Engineer: A phenylalanine on a helix lies amid this nanobody's site on the ATP-binding sugar transporter Gifsy-2, from Enterobacterales.

The target is: MRAFNESQLNVFLNAFGQSIETSTGITFTGIVEVIPVSIDTGGGGFIEGEETYVSAKKADIVTAGVTINSVLIIEGENFVVYNIVDDLSGMVNVYYRTEQGQSFAENY

The starting nanobody is: EVQLVESGGGLVQPGRSLTLSCAASGFTYSIYIMGWYRQAPGKQRELVALIHNDRVVRADSVKGRFTISRDNAKNSIYLQMNSLRPEDTALYYCAKLPRGTYNMGEDNIDYWGQGTQVTVSS

Predicted starting complex, target first:
Amino acid sequence: MRAFNESQLNVFLNAFGQSIETSTGITFTGIVEVIPVSIDTGGGGFIEGEETYVSAKKADIVTAGVTINSVLIIEGENFVVYNIVDDLSGMVNVYYRTEQGQSFAENY
Amino acid sequence: EVQLVESGGGLVQPGRSLTLSCAASGFTYSIYIMGWYRQAPGKQRELVALIHNDRVVRADSVKGRFTISRDNAKNSIYLQMNSLRPEDTALYYCAKLPRGTYNMGEDNIDYWGQGTQVTVSS
């Protein structure tokens, strides 16, 4: 079911979410998720990697001012937002990576 | 292929305990929301407990009595059922939720085990 159900989302956020802080000190609750991906090495092989995103209520992301290139502090480490995907469920998926990973992508 | 194999069910007297196990294979179970559902005769399948990143949800009816846990080395989740009551009698199913969907309704469950029967009776 694709339909939004805020009551169920609140159950999941309350149970599985954690506090995420922006560089401006605003916090929101999000569920950290990991996606396995295959990374082409360019030499005819692949290595297994991961993409990480946090799922959170769209309203909370808007209130926190999170956009592309925002910095998130998660468990004391800084990450840079490189993509935000809105699946129209009332939640958004905010993709992030370390500053080293961001610098690599930008120098491409 | 994904497989979920439950075990540990049985007939017990009220007030006793059981531990259910679910062995998972064919996927990296630790990145998915996993859980237990149950179906009593003539009723819809209902949520008992979920676990994700070592955090848990439990149905109100089992709060304080049931504990869900996991052991990543064994690719298994467990349901510790204490202070069992006749109304806990049901077929208990292990469940795997799909990624990116925060919906506990049975229609959204990716995979079910075949179930293990728990009967609580004098």
């Amino acid at each position: 079911m694709r339909a939004f159900n805020e009551s169920q989302l609140n159950v999941f956020l309350n149970a599985f979410g954690q506090s995420i802080e922006t560089s401006t000190g605003i916090t929101f609750t999000g569920i950290v998720e990991v996606i396995p991906v295959s990374i082409d090495t360019g030499g005819g092989g692949f290595i297994e990697g991961e993409e990480t995103y946090v799922s959170a209520k769209k309203a909370d992301i808007v209130t926190a001012g999170v956009t592309i290139n925002s910095v998130l502090i998660i468990e004391g480490e800084n990450f840079v937002v490189y993509n935000i995907v809105d699946d129209l469920s009332g939640m958004v998926n905010v993709y992030y990576r370390t500053e080293q990973g961001q610098s690599f992508a930008e120098n491409y | 292929e994904v497989q979920l194999v439950e075990s540990g069910g049985g007939l017990v007297q009220p007030g006793r305990s059981l531990t259910l196990s679910c062995a998972a294979s064919g996927f990296t179970y630790s990145i998915y929301i996993m859980g237990w559902y149950r179906q009593a005769p003539g009723k819809q399948r209902e949520l008992v407990a979920l676990i994700h990143n070592d955090r848990v949800v439990r149905a109100d009816s089992v709060k304080g009595r049931f504990t869900i846990s996991r052991d990543n080395a064994k690719n298994s989740i467990y349901l510790q059922m204490n202070s069992l009551r006749p109304e806990d009698t049901a077929l208990y199913y292990c469940a795997k939720l799909p990624r990116g969907t925060y919906n506990m309704g049975e229609d959204n469950i990716d995979y079910w085990g075949q179930g293990t029967q728990v009967t609580v009776s004098s």

Analyst: That residue is target F12, which shares a helical surface with Q8, V11, A15 and F16. The site also takes in strand residues, including I31 through P36. Every structure and binding effect here is computed, with nothing measured. Each mutant is compared with the parent, meaning the best design so far.

Engineer: What do the binder mutations R55K and N103T do together? R55 in CDR2 rests on target A15 and F16 and hydrogen-bonds to the F16 backbone. N103 in CDR3 grazes target Q8 and F12.

Analyst: Predicted binding is essentially unchanged. K55 keeps the packing and bonds to the backbone of target G17 instead, while T103 stays peripheral. One long, positive side chain probably stands in for the other.

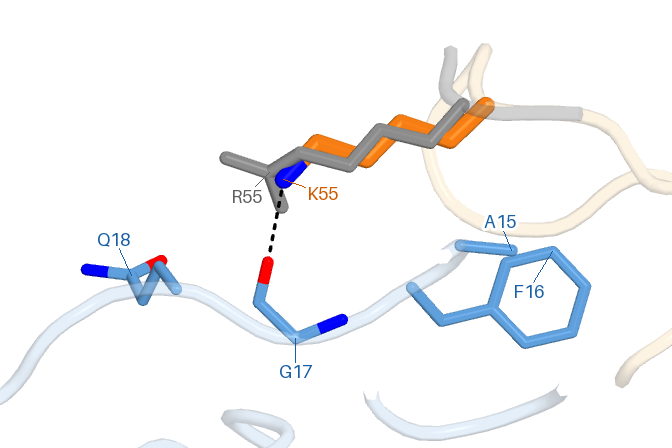
Binder R55K, with the old side chain gray, the new one orange, and target A15, F16, G17 and Q18 blue. In every panel, a dashed line is a polar contact in that particular model; some don't hold up in repeat predictions, and the text doesn't count them.

Engineer: And L50V? This CDR2 leucine lies against target F12.

Analyst: It is predicted to diminish binding sharply. No reliable pose emerges, so the new contacts are unknown. Valine is shorter and branches nearer the backbone, so it may fail to reach the ring.

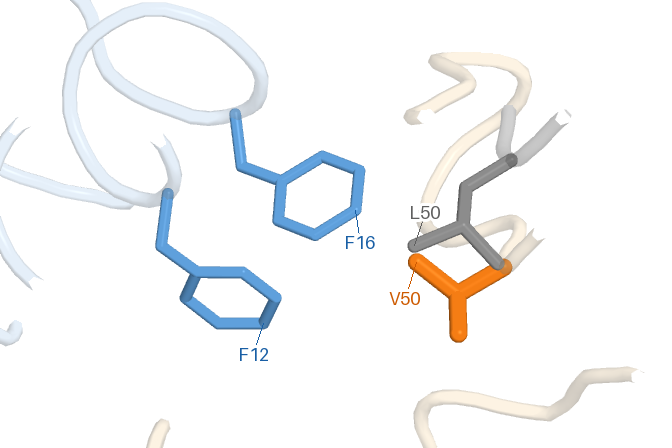
Binder L50V beside target F12 and F16.

Engineer: How about H52N with V57F? Both CDR2 residues touch target F16, and H52 hydrogen-bonds to target E33.

Analyst: The mutant roughly ties with the parent in silico. N52 keeps F16 but loses the bond, F57 shifts to target V11 and A15, and binder L50 picks up F16. Added packing might offset the lost bond, though neither mutation is isolated.

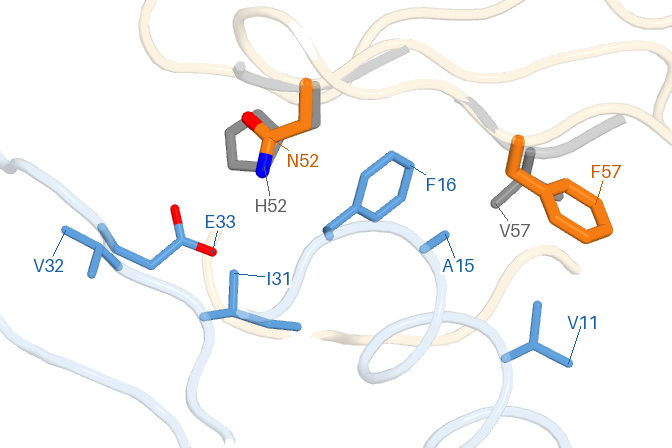
Binder H52N and V57F with target V11, A15, F16 and E33.

Engineer: What about binder I31Y in CDR1, where isoleucine touches target P36?

Analyst: Predicted binding is improved, and this becomes the parent. Y31 covers target V34 as well as P36 and hydrogen-bonds to target E50. The ring likely suits the nonpolar strand surface while carrying its hydroxyl out to the carboxylate.

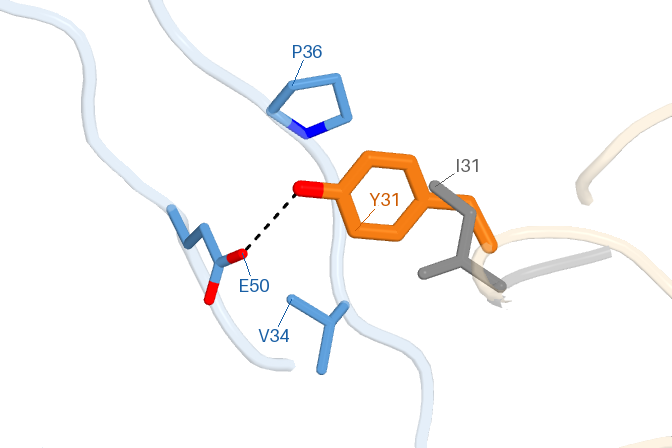
Binder I31Y near target V34, P36 and E50.

Engineer: Take N53I with Y102M. Binder N53 bonds to the backbone of target V32. Y102 in CDR3 nestles among target L9, F12, I31, S55 and M91 and bonds to E33.

Analyst: The pair underperforms badly in silico and cannot be placed with confidence. Neither new side chain is suited to the old hydrogen bonds, and methionine lacks the ring that spans helix and strands. Either mutation could be responsible, or both.

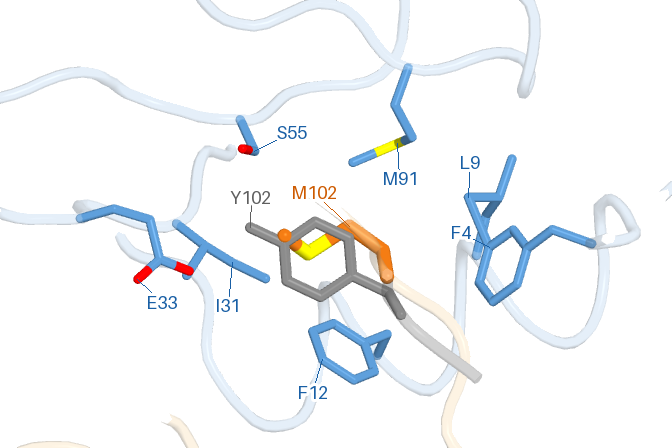
Binder Y102M among target L9, F12, I31, E33, S55 and M91.

Engineer: What does R55Q do? In this parent, the arginine leans on target F16 and bonds to the backbones of F16 and G17.

Analyst: It leaves predicted binding about level. Q55 retains the F16 packing without those bonds, suggesting that neither they nor the positive charge matter much.

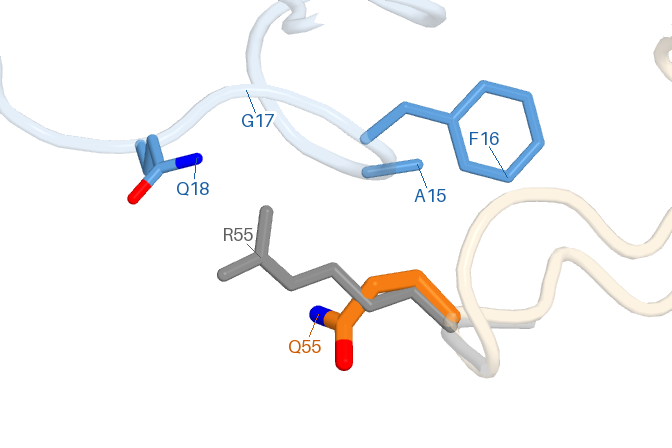
Binder R55Q alongside target A15, F16, G17 and Q18.

Engineer: And Y31L, at the tyrosine that touches target V34 and P36 and bonds to E50?

Analyst: Predicted binding is reduced. L31 holds only P36, despite fresh contacts elsewhere from binder V57, R99 and M104. Leucine resembles the original isoleucine, supporting the idea that tyrosine's reach and hydroxyl matter here.

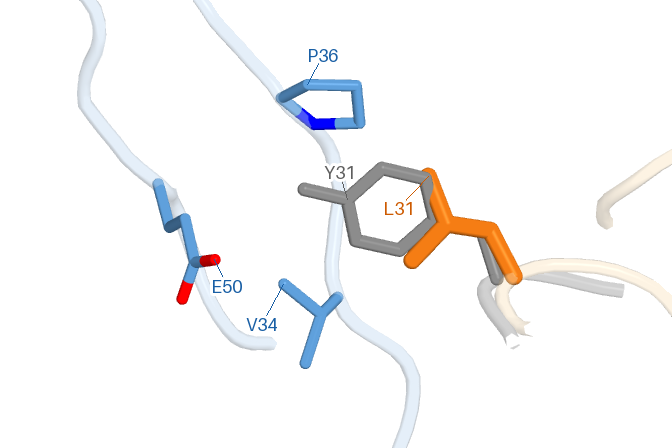
Binder Y31L near target V34, P36 and E50.

Engineer: How does N103G fare? The asparagine brushes target Q8 and F12.

Analyst: It underperforms the parent in silico. G103 only skims F12. Binder L50, H52 and Y102 lose packing on target F12, E33 and I31 respectively, though binder R99 gains a bond to the target's V34 backbone. Since threonine is tolerated in the earlier pair, glycine's flexibility may be unsettling the loop.

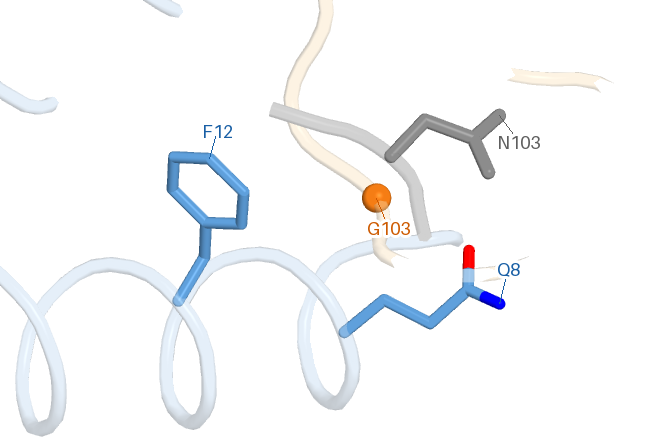
Binder N103G beside target Q8 and F12.

Engineer: What of V57L, where the valine meets target F16?

Analyst: This mutation is predicted to boost binding and joins Y31 in the parent. L57 keeps F16 and adds target V11 and A15, while binder M104 gains packing on target Q8. Leucine seems to span this nonpolar patch, whereas valine and phenylalanine each cover only part.

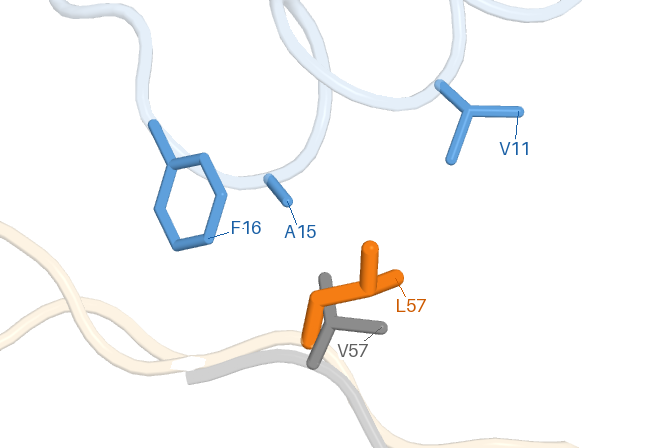
Binder V57L with target V11, A15 and F16.

Engineer: Consider Y29L with G105D. Y29 in CDR1 has no persistent target contact, and G105 in CDR3 grazes target Q8.

Analyst: Together they outperform the parent in silico, and both carry forward. L29 still makes no lasting contact, while D105 and binder N103 now hydrogen-bond to Q8. Those bonds may help, but an indirect effect of L29 is also possible.

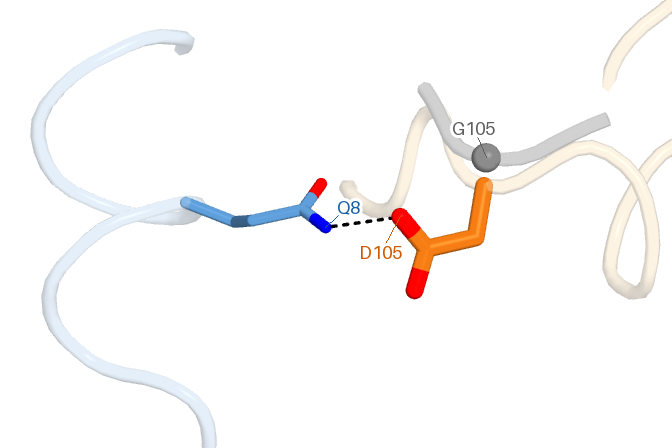
Binder G105D next to target Q8.

Engineer: And M104L? The methionine lies against target Q8, V11 and F12, and its backbone bonds to Q8.

Analyst: Predicted binding hardly moves. L104 keeps the backbone bond and the Q8 and F12 packing. The V11 contact and binder N103's bond to Q8 disappear, so both appear dispensable.

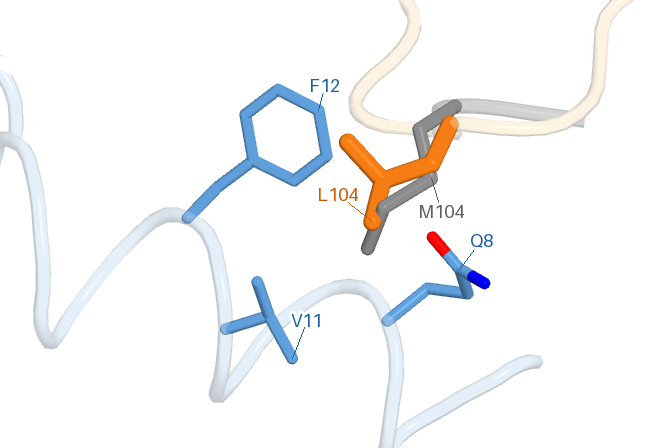
Binder M104L with target Q8, V11 and F12.

Engineer: What happens with I51M in CDR2, where isoleucine skims target F16?

Analyst: The mutant is on a par with the parent in silico. M51 touches F16 just as lightly, so the interface probably feels little difference.

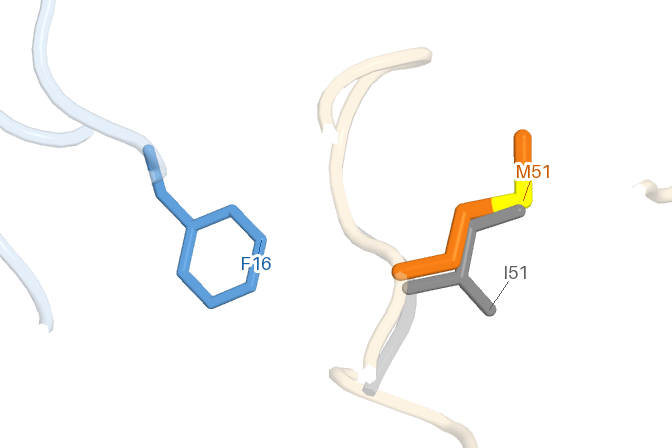
Binder I51M near target F16.

Engineer: How about D105S, at the aspartate that bonds to target Q8?

Analyst: No real change in binding is predicted, although S105 has no stable target contact. The aspartate's bond therefore seems unnecessary, and it does not by itself explain the gain from Y29L with G105D.

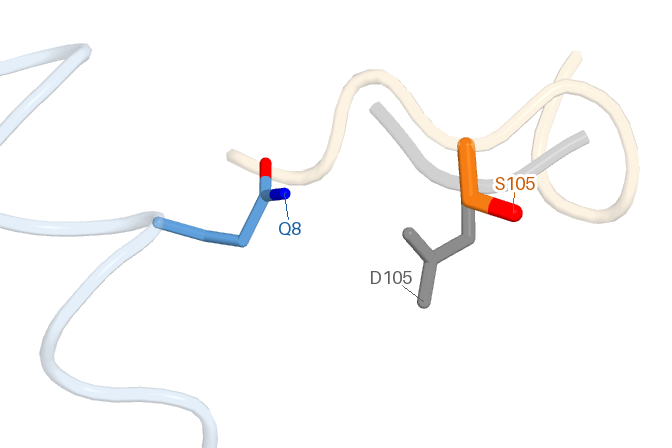
Binder D105S next to target Q8.

Engineer: What does I33W do? This CDR1 isoleucine rests on target F12.

Analyst: Predicted binding is greatly reduced, and no trustworthy pose results. Tryptophan is probably too bulky for a space shared with binder L50, L97 and Y102.

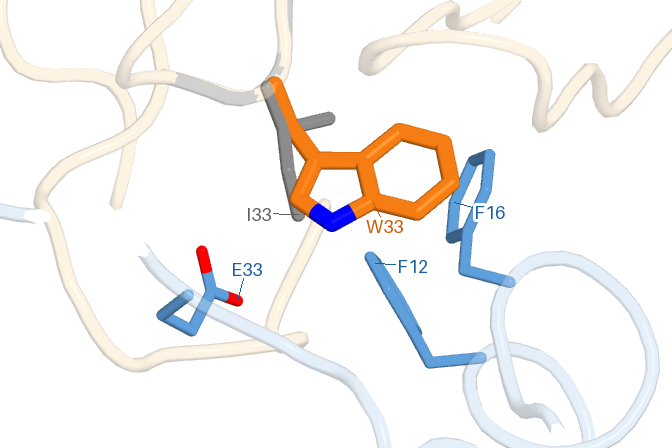
Binder I33W laid onto the parent's pose, with target F12, F16 and E33.

Engineer: And N103Q, now that the asparagine bonds to target Q8?

Analyst: It performs much like the parent in silico. Q103 loses the bond and lightly brushes target A3, F4, N5, Q8 and F12. This fits a position that accepts various polar side chains but suffers from having none.

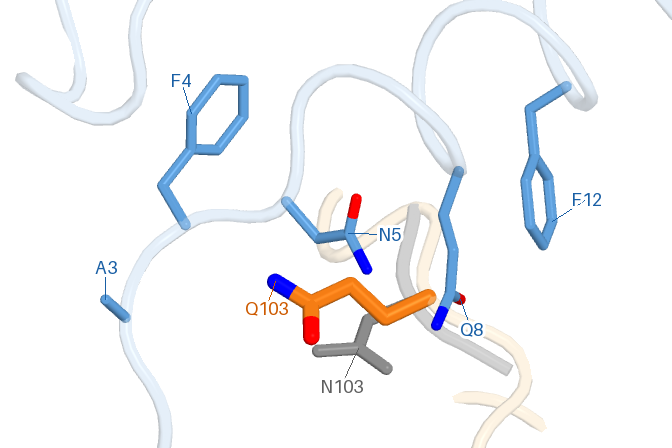
Binder N103Q near target A3, F4, N5, Q8 and F12.

Engineer: What about M104N, replacing the methionine that contacts target Q8, V11 and F12?

Analyst: Predicted binding stays about the same. N104 keeps the backbone bond and F12 packing and adds a side-chain bond to Q8. Binder N103 and D105 lose their bonds to Q8, with N103 packing against it instead. The partners of Q8 appear interchangeable.

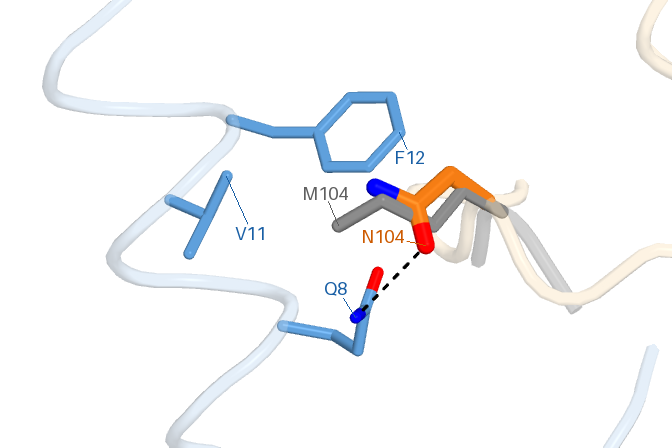
Binder M104N with target Q8, V11 and F12.

Engineer: Which design ranks highest overall?

Analyst: The one carrying Y29L, I31Y, V57L and G105D. It far outperforms the start in silico, and its interface is predicted with confidence.

Its sequence is: EVQLVESGGGLVQPGRSLTLSCAASGFTLSYYIMGWYRQAPGKQRELVALIHNDRVLRADSVKGRFTISRDNAKNSIYLQMNSLRPEDTALYYCAKLPRGTYNMDEDNIDYWGQGTQVTVSS

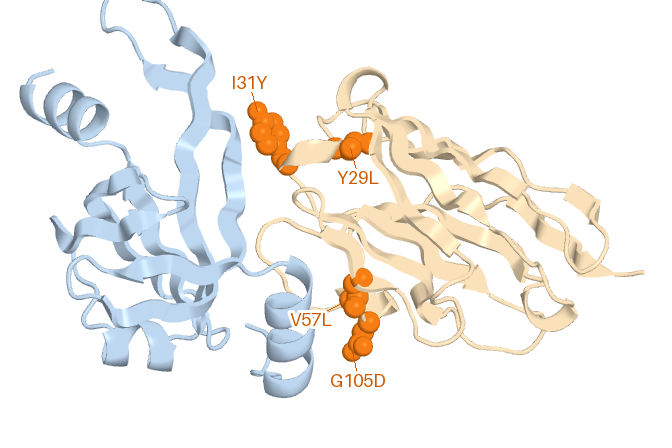
The whole final complex, with the target pale blue, the binder pale orange, and side chains that differ from the start as orange spheres.

Engineer: So what does this target want from a binder?

Analyst: The predictions favor closely fitted nonpolar side chains on the helix: binder I33 and L50 around target F12, and leucine at binder 57 across target V11, A15 and F16. On the strands, they favor tyrosine at binder 31, reaching target V34, P36 and E50. They also support keeping binder Y102 and N53, bonded to target E33 and the V32 backbone, though that evidence comes from changing both at once. Binder L29 and D105 are likewise favored only as a pair.

Binder positions 51, 55, 104 and 105 tolerate the alternatives to the final residues described here, apart from the unresolved case of G105, and several hydrogen bonds to target Q8 look optional. In the binder, the predictions argue against shrinking 50 to valine, enlarging 33 to tryptophan, using leucine or isoleucine at 31, or putting glycine at 103.